Nanobody design against a bacterial OmpA family protein

The nanobody covers a mixed surface on this OmpA family protein: one face of a helix, the strands beside it and the loop at the start of the chain. All structures and outcomes here come from prediction, with no experimental check.

Target sequence: MKKVNTSAKNIFFVTGSAKLQPKSFKALNEVAAILKEDANLKLDIEGHTDNTGTDKINVPLSQNRAKSVFDYLVNKGGIDAGRLSSEGYGSSKPVADNKTAKGRGLNRRVEMKLKYY

Starting nanobody: QVQLVESGGGSVQAGGSLRLSCAASGYTLRYYTVGWFRQAPGKEREGVAALNGRSGSTYYADSVKGRFTVSLDNAKNTVYLQMNSLKPEDTALYYCAAWFGLPSGLMLPHEVQYWGQGTQVTVSA

Backbone model:
């Protein structure tokens, strides 16, 4: 299967942390460029974890990861904060089987949903 | 709001061709990736082809490479899937889909923001 440039795997964090790895910056700079091209666009940022650990750990981690992306777009990207939202869901919205390492890797993600109002 | 409407499905004999259309309203395609998924009876929905509206990059599943072509008509805000050299295994319900696309990645159904209702393609031996 040919790859499509839509993977949530473009955004990476230091293990167990909300700190963005520098290899994420290219993708985030492209997101910022799109948002600058059309002021009518808004972006919803969603943090997600796999099911290892508890909600007491996973919900704040996912919230902080979504917030790190939000802050990058505002501070480095120059995007008005009112055009962005961030929310963490912990492990509550899996997209793959948490019983496998591959599935857990897919569940550990940040989703970005573009709104055109 | 945003709507995707597919057309062009139908029945054809193996070796034939069909062109699917997906007309979009309520948004401009330039900020999204638009693509086609398909689902055969008893199988999971799979990515077929996609086009990134911003970069123009195209992507194809290995099973359709060289036979299918995805294209965009900006004036009509319509994406097409030209399907040539059709095989019985191409029989499926074909869905138009749109999502916010960045360079790189796989066609993942959970990333899709907007789905069409689907158009049936049937290829007889």
């Amino acid at each position: 299967m040919k790859k499509v440039n839509t993977s949530a795997k473009n955004i990476f964090f230091v293990t167990g942390s909300a700190k963005l790895q520098p290899k994420s910056f290219k993708a985030l700079n492209e997101v910022a460029a799109i948002l600058k091209e059309d002021a009518n666009l808004k972006l919803d940022i969603e943090g997600h974890t796999d099911n290892t650990g508890t909600d007491k750990i996973n919900v704040p981690l996912s919230q902080n990861r979504a917030k790190s992306v939000f802050d990058y777009l505002v501070n480095k990207g120059g995007i008005d904060a009112g055009r962005l939202s961030s929310e963490g869901y912990g492990s509550s919205k899996p997209v793959a089987d948490n019983k496998t390492a591959k599935g857990r890797g897919l569940n550990r993600r940040v989703e970005m949903k573009l709104k055109y109002y | 709001q945003v709507q995707l409407v597919e057309s062009g499905g139908g029945s054809v004999q193996a070796g034939g061709s069909l062109r699917l259309s997906c007309a979009a309203s309520g948004y401009t395609l330039r900020y999204y990736t638009v693509g086609w998924f398909r689902q055969a009876p008893g199988k999971e929905r799979e990515g077929v082809a996609a086009l990134n509206g911003r970069s123009g990059s195209t992507y194809y599943a290995d099973s359709v490479k060289g036979r299918f072509t995805v294209s965009l008509d900006n004036a009509k805000n319509t994406v097409y899937l030209q399907m040539n050299s059709l095989k019985p295994e191409d029989t499926a319900l074909y869905y138009c889909a749109a999502w916010f696309g960045l360079p790189s990645g796989l066609m993942l159904p959970h990333e899709v923001q907007y789905w069409g209702q689907g158009t049936q393609v049937t290829v007889s031996a």

Numbering is sequential along each chain rather than by an antibody scheme, and edits are always to the binder. At the start, the binder's CDR1 loop lies against target Ile34, Glu37 and the chain's end around Leu114. From CDR2, Arg54 forms a salt bridge with target Glu37, while CDR3 spans the helix, the last strand and the N-terminal loop.

The first mutant carries Y32M, T33V and L102Q, and against the starting design it is predicted to bind far more weakly. Binder Tyr32 packs against target Leu114 and hydrogen-bonds to its backbone, while binder Leu102 rests on target Val31. The edits remove a ring and put an amide beside a nonpolar surface, either of which could hurt. The mutant has no reliable pose, and the starting design stays.

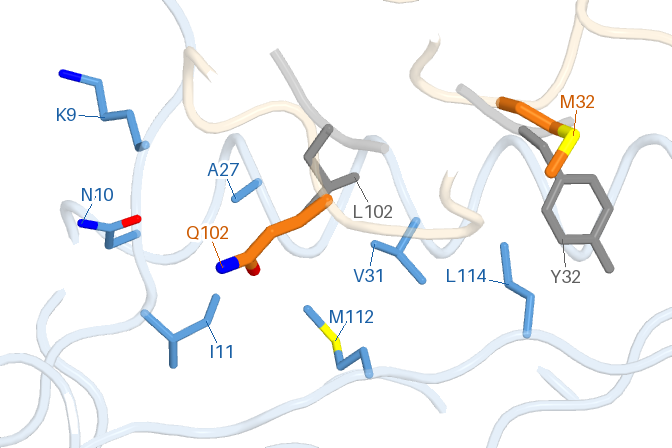
L102Q and Y32M near target Val31, Met112 and Leu114, with old side chains gray, new ones orange and target residues blue. Only one of the repeated predictions is pictured each time, with dashes for its possible hydrogen bonds; the description keeps to bonds found in a majority of the models.

Introduce Y27L, G101L and G105N and predicted binding improves. Leu27 keeps the old tyrosine's contact with target Tyr116, and neither new CDR3 side chain touches the target steadily. Binder Thr28 gains hydrogen bonds to that same Tyr116, as binder Tyr31 lets go of it. A better seated CDR1 may explain the gain, though no single edit can be credited. This becomes the best design so far.

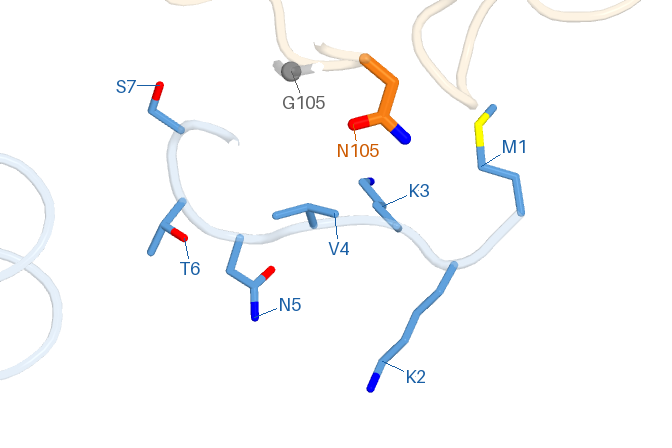
G105N beside the target's N-terminal loop, Met1 to Ser7.

Scoring of L27N, Y32M, F100L and S104R places predicted binding far below the best design so far. Binder Phe100 spans a hydrophobic patch of target Val31, Ile34, Leu43, Met112 and Leu114, of which leucine reaches only Met112 and Leu114. Met32 loses the tyrosine's hydrogen bond and merely grazes target Leu114, and the pose moves. Asn27 adds a hydrogen bond to target Tyr116, apparently too little to offset the lost packing.

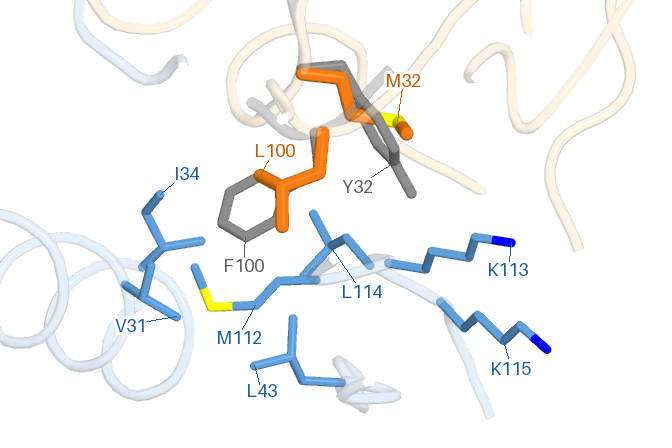
F100L and Y32M with target Val31, Ile34, Leu43, Met112 and Leu114.

With T28S, Y32F, R54P and Y114L, predicted binding is much weaker than for the best design so far. Proline cannot make Arg54's salt bridge to target Glu37 and also constrains the CDR2 backbone, making it a plausible culprit. The CDR1 edits are more conservative, but without a trustworthy pose the effects cannot be separated.

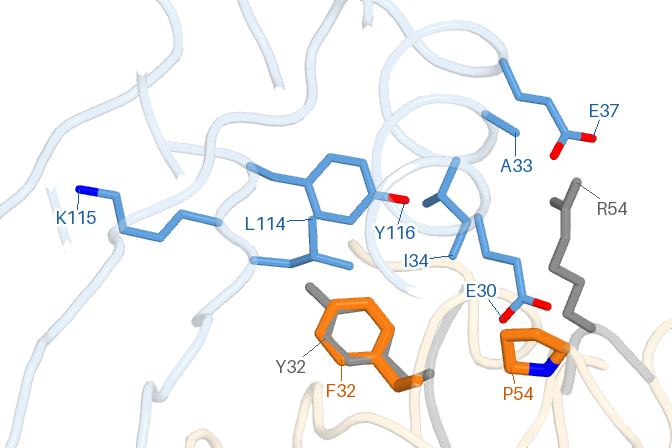
Y32F and R54P with target Ile34, Glu37, Leu114 and Tyr116.

Put in T28I, Y31N and Y32S and the result is a steep decline in predicted binding. Binder Tyr31 covers target Ile34, Glu37, Asp38 and Leu41, and Tyr32 covers target Leu114 and Tyr116. Small polar residues probably leave much of that surface bare, and isoleucine lacks Thr28's hydroxyl. No dependable pose emerges.

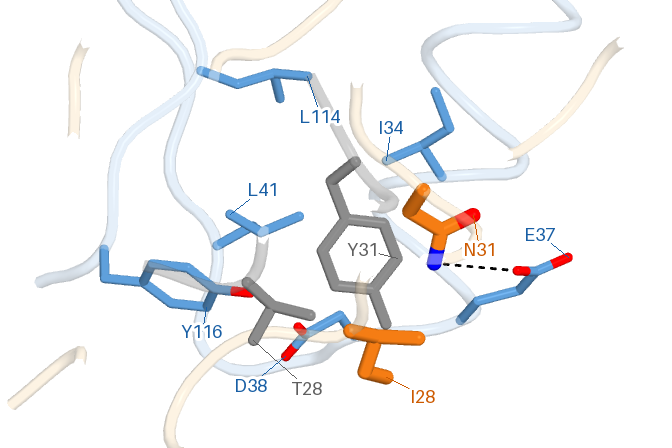
Y31N and T28I with target Ile34, Asp38, Leu41 and Tyr116.

The mutant with Y32V, L102N and P103S is predicted to fall well below the best design so far. Binder Leu102 sits among target Asn10, Ala27, Val31 and Met112, a largely nonpolar setting that should suit asparagine poorly. The ring at 32 is also gone, and serine loosens the backbone where Pro103 bonds to target Asn10. The binder's placement is uncertain.

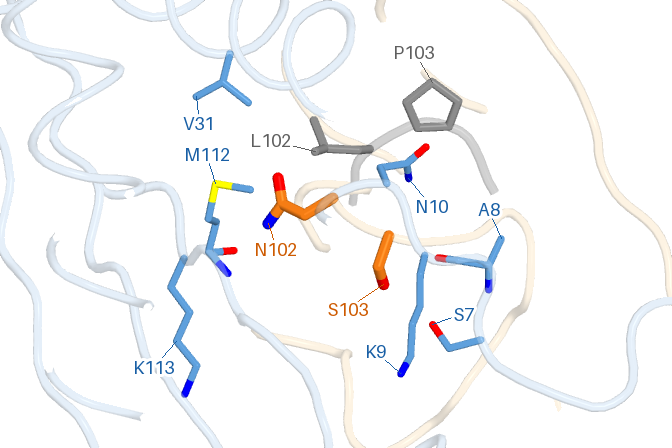
L102N and P103S, laid onto the earlier pose, near target Asn10, Val31 and Met112.

G26P, Y32M, F100M and L108R versus the best design so far: much weaker in the prediction. Binder positions 26 and 108 have little or no target contact, which points toward the two methionines. They are hydrophobic, but a flexible chain may not replace a flat ring on either side of target Leu114. No reliable pose is available to confirm this.

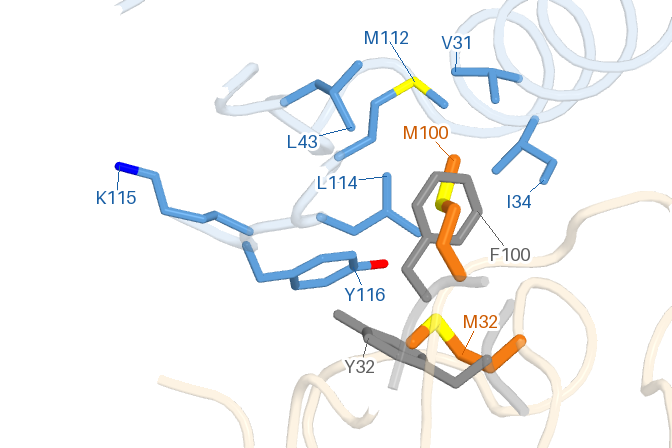
F100M and Y32M with target Val31, Ile34, Met112 and Leu114.

Introduce Y31F, Y32F and L106I and predicted binding declines. Both phenylalanines preserve the tyrosines' packing, although Phe32 cannot hydrogen-bond to the backbone of target Leu114. At binder position 106, contact moves from target Ser7 to Asn5. The rings seem enough to preserve a pose, and the cost could lie with either missing hydroxyl or with the isoleucine.

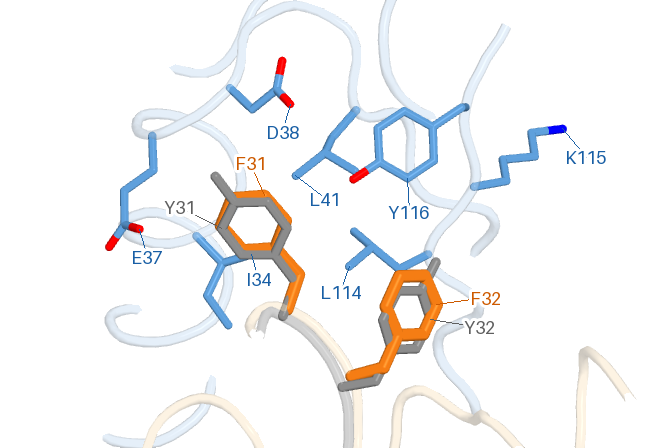
Y31F and Y32F with target Ile34, Glu37, Leu41, Leu114 and Tyr116.

Scoring of Y32G, F100Y, L102R and S104V puts predicted binding far beneath the best design so far. Glycine strips away the side chain that lies on target Leu114, while a hydroxyl at 100 and a charge at 102 replace groups that contact target Val31 and Met112. Burying polar groups there is probably costly, though the model finds no convincing pose.

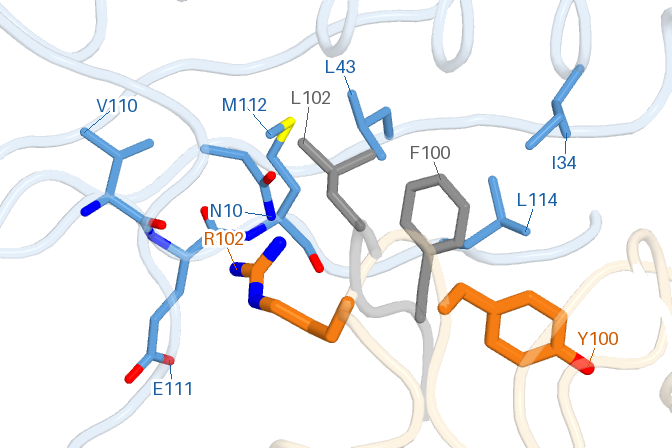
L102R and F100Y, laid onto the earlier pose, near target Asn10, Leu43, Met112 and Leu114.

Set against the best design so far, F100L, P103Q and N105V give weaker predicted binding. Leu100 again misses target Val31, Ile34 and Leu43, and Gln103 loses the backbone hydrogen bond to target Asn10. The unedited CDR1 also loses hydrogen bonds to target Leu114 and Tyr116, suggesting that CDR3 helps hold it in place.

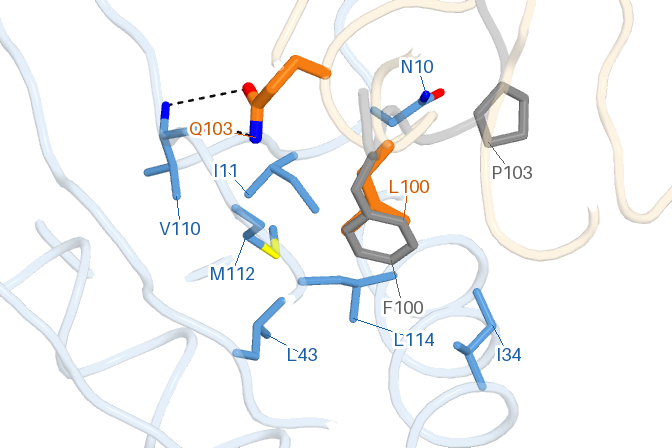
F100L and P103Q with target Asn10, Ile34, Leu43, Met112 and Leu114.

Bring in L27E, Y32I and Y114T and predicted binding drops sharply, with no credible pose. Glutamate puts a charge where binder Leu27 rests on target Tyr116. Branched isoleucine probably cannot cover target Leu114 and Tyr116 as the ring of Tyr32 does. Binder Tyr114 only brushes the target, so direct contact says little about that edit.

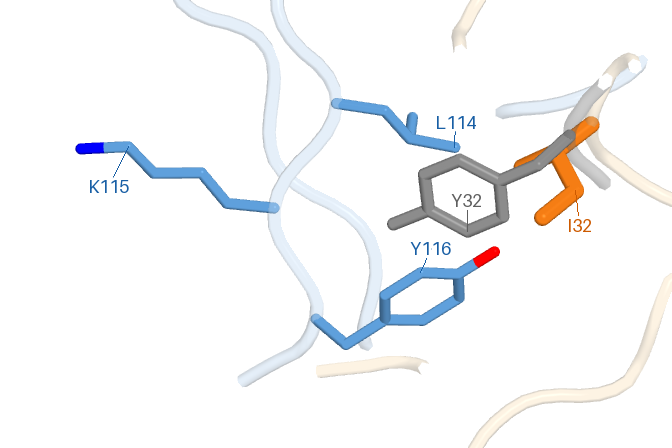
Y32I beside target Leu114, Lys115 and Tyr116.

Scoring of P103N, S104W and E111N places predicted binding above the best design so far. Where Pro103 offers only its backbone, Asn103 hydrogen-bonds to both the backbone and the side chain of target Asn10. Trp104 makes no steady contact, and Asn111 removes a negative charge near target Glu111. The new bonding and reduced repulsion may outweigh binder Leu102 leaving target Ala27 and Val31. All three edits are carried forward.

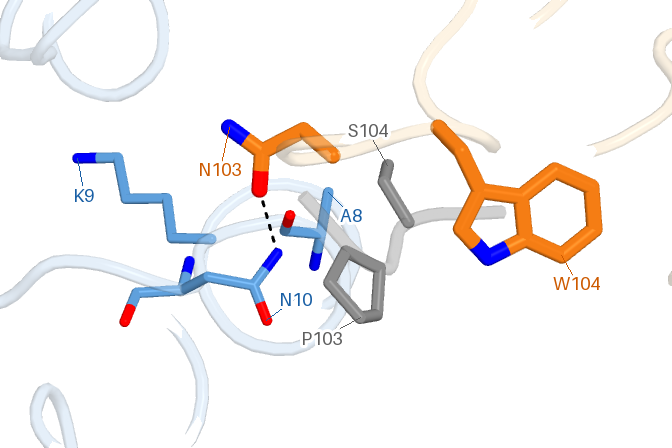
P103N and S104W near target Ala8, Lys9 and Asn10, with the old binder laid onto the new pose.

For G26E, L27Y and Q113M, predicted binding is far weaker than for the best design so far. Binder Gln113 packs along target Lys113 and hydrogen-bonds to the backbone of target Leu114, a bond methionine cannot reproduce. Since L27Y only restores the starting residue, suspicion falls on the lost amide or the lost glycine. The pose is unresolved.

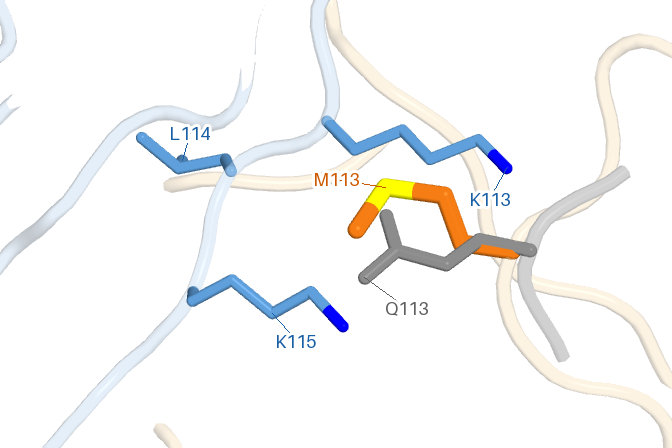
Q113M beside target Lys113, Leu114 and Lys115.

Introduce Y31F, Y32A, N103H and L106Y and you get a large decline in predicted binding. Alanine gives up most of Tyr32's reach toward target Leu114, and the bulkier histidine may not match Asn103's hydrogen bonds to target Asn10. Both are reasonable explanations, but the binder settles into no clear position.

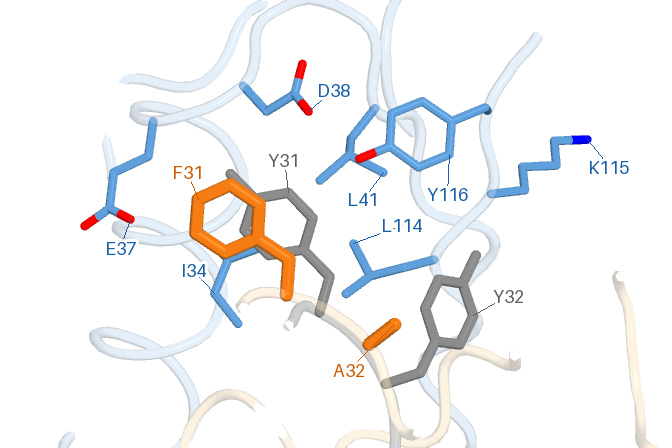
Y31F and Y32A with target Ile34, Asp38, Leu41 and Leu114.

The mutant with Y31V, L101I and L102I lands below the best design so far in predicted binding. Val31 keeps only target Ile34, giving up the tyrosine's contacts with Asp38, Leu41 and Leu114. Ile101 and Ile102 pick up packing on target Ile34 and Ala27, but the pose shifts and binder Asn103 loses its bond to the backbone of target Asn10. The extra packing apparently does not compensate.

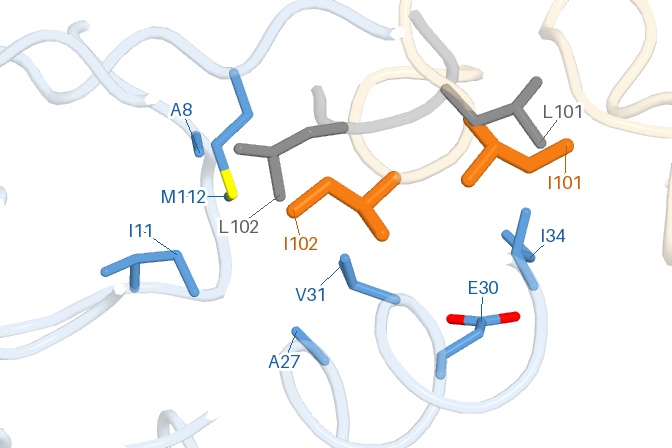
L102I and L101I with target Ile11, Ala27, Ile34 and Met112.

Y32N, F100L and N103D versus the best design so far: far weaker predicted binding. Both rings that contact target Leu114 disappear together. Aspartate, unlike Asn103, cannot donate a side-chain hydrogen bond to the backbone of target Asn10. The losses probably add up, although there is no reliable pose to inspect.

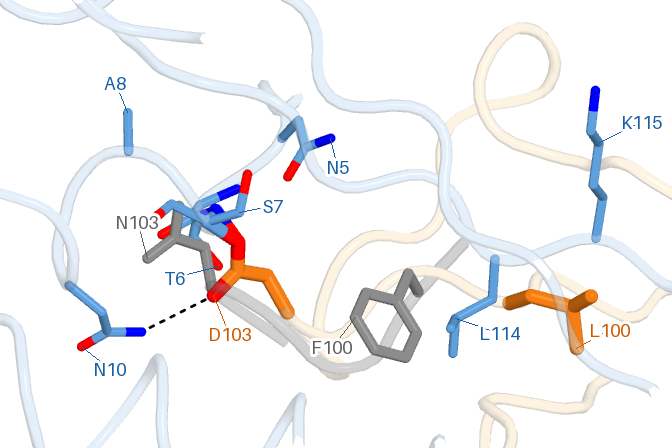
F100L and N103D with target Ala8, Asn10 and Leu114.

Introduce T28S, R30K, Y32F and M107G and predicted binding improves. Phe32 gives up the hydrogen bond to target Leu114 but packs on both Leu114 and Tyr116, and Ser28 keeps its backbone bond to target Tyr116. Lys30 and Gly107 make no steady contact. The pose shifts, with binder Leu102 moving from target Asn10, Ile11 and Met112 to Val31, and binder Asn103 bonding to the backbone of target Met112. Y32F also appears in two weaker mutants, so the gain belongs to the combination, which becomes the best design so far.

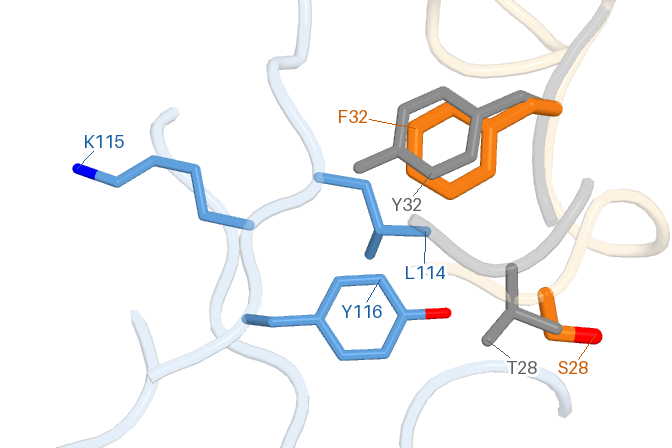
Y32F and T28S beside target Leu114, Lys115 and Tyr116.

Scoring of F100Y, L101K and Q113W leaves predicted binding far below the best design so far. The edits bring a hydroxyl to the hydrophobic patch, put a charge where binder Leu101 meets target Ile34, and remove the amide that bonds to target Leu114. Any of these could explain the loss, and no firm pose is found.

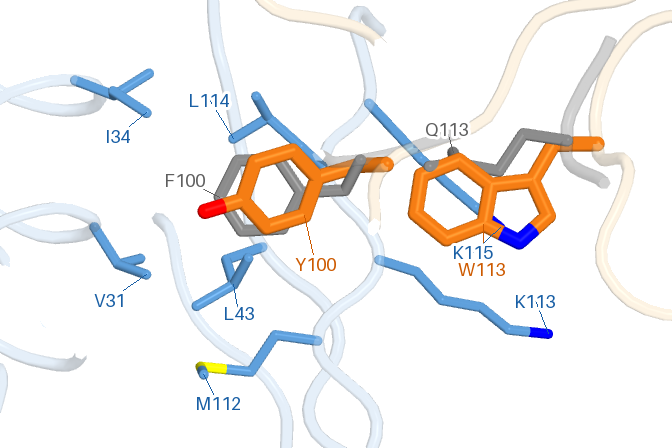
F100Y and Q113W with target Val31, Ile34, Leu43, Lys113 and Leu114.

The best design overall combines Y27L, T28S, R30K, Y32F, G101L, P103N, S104W, G105N, M107G and E111N. It is predicted to bind far better than the start, with moderate confidence in the modelled interface.

Final nanobody: QVQLVESGGGSVQAGGSLRLSCAASGLSLKYFTVGWFRQAPGKEREGVAALNGRSGSTYYADSVKGRFTVSLDNAKNTVYLQMNSLKPEDTALYYCAAWFLLNWNLGLPHNVQYWGQGTQVTVSA

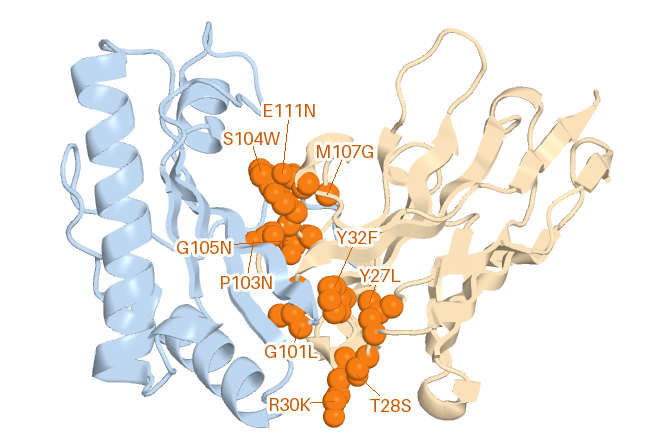
The final complex, with the target pale blue, the binder pale orange and the changed side chains as orange spheres.

The predictions favor a hydrophobic center held by aromatic rings. Keep binder Phe100 on target Val31, Ile34, Leu43, Met112 and Leu114, flanked by Leu101 and Leu102 on the helix. Binder position 32 appears to need a ring against target Leu114 and Tyr116, though its hydroxyl is dispensable in the final design. Tyrosine is favored at 31, where it covers target Ile34 and Leu41 and finally hydrogen-bonds to Glu37.

Around that center, the favored design keeps binder Arg54 paired with target Glu30 and Glu37, and the backbone of Ser28 bonded to target Tyr116. Binder amides line the last strand: Asn103 at the backbone of target Met112, Asn111 at target Glu111, and Gln113 at the backbone of target Leu114. The predictions argue against nonaromatic residues at 31 and 32, the tested replacements for Phe100, polar or charged residues at 101 and 102, and losing Arg54 or Gln113. Every mutant combines several edits, so these preferences are inferred from patterns rather than isolated effects.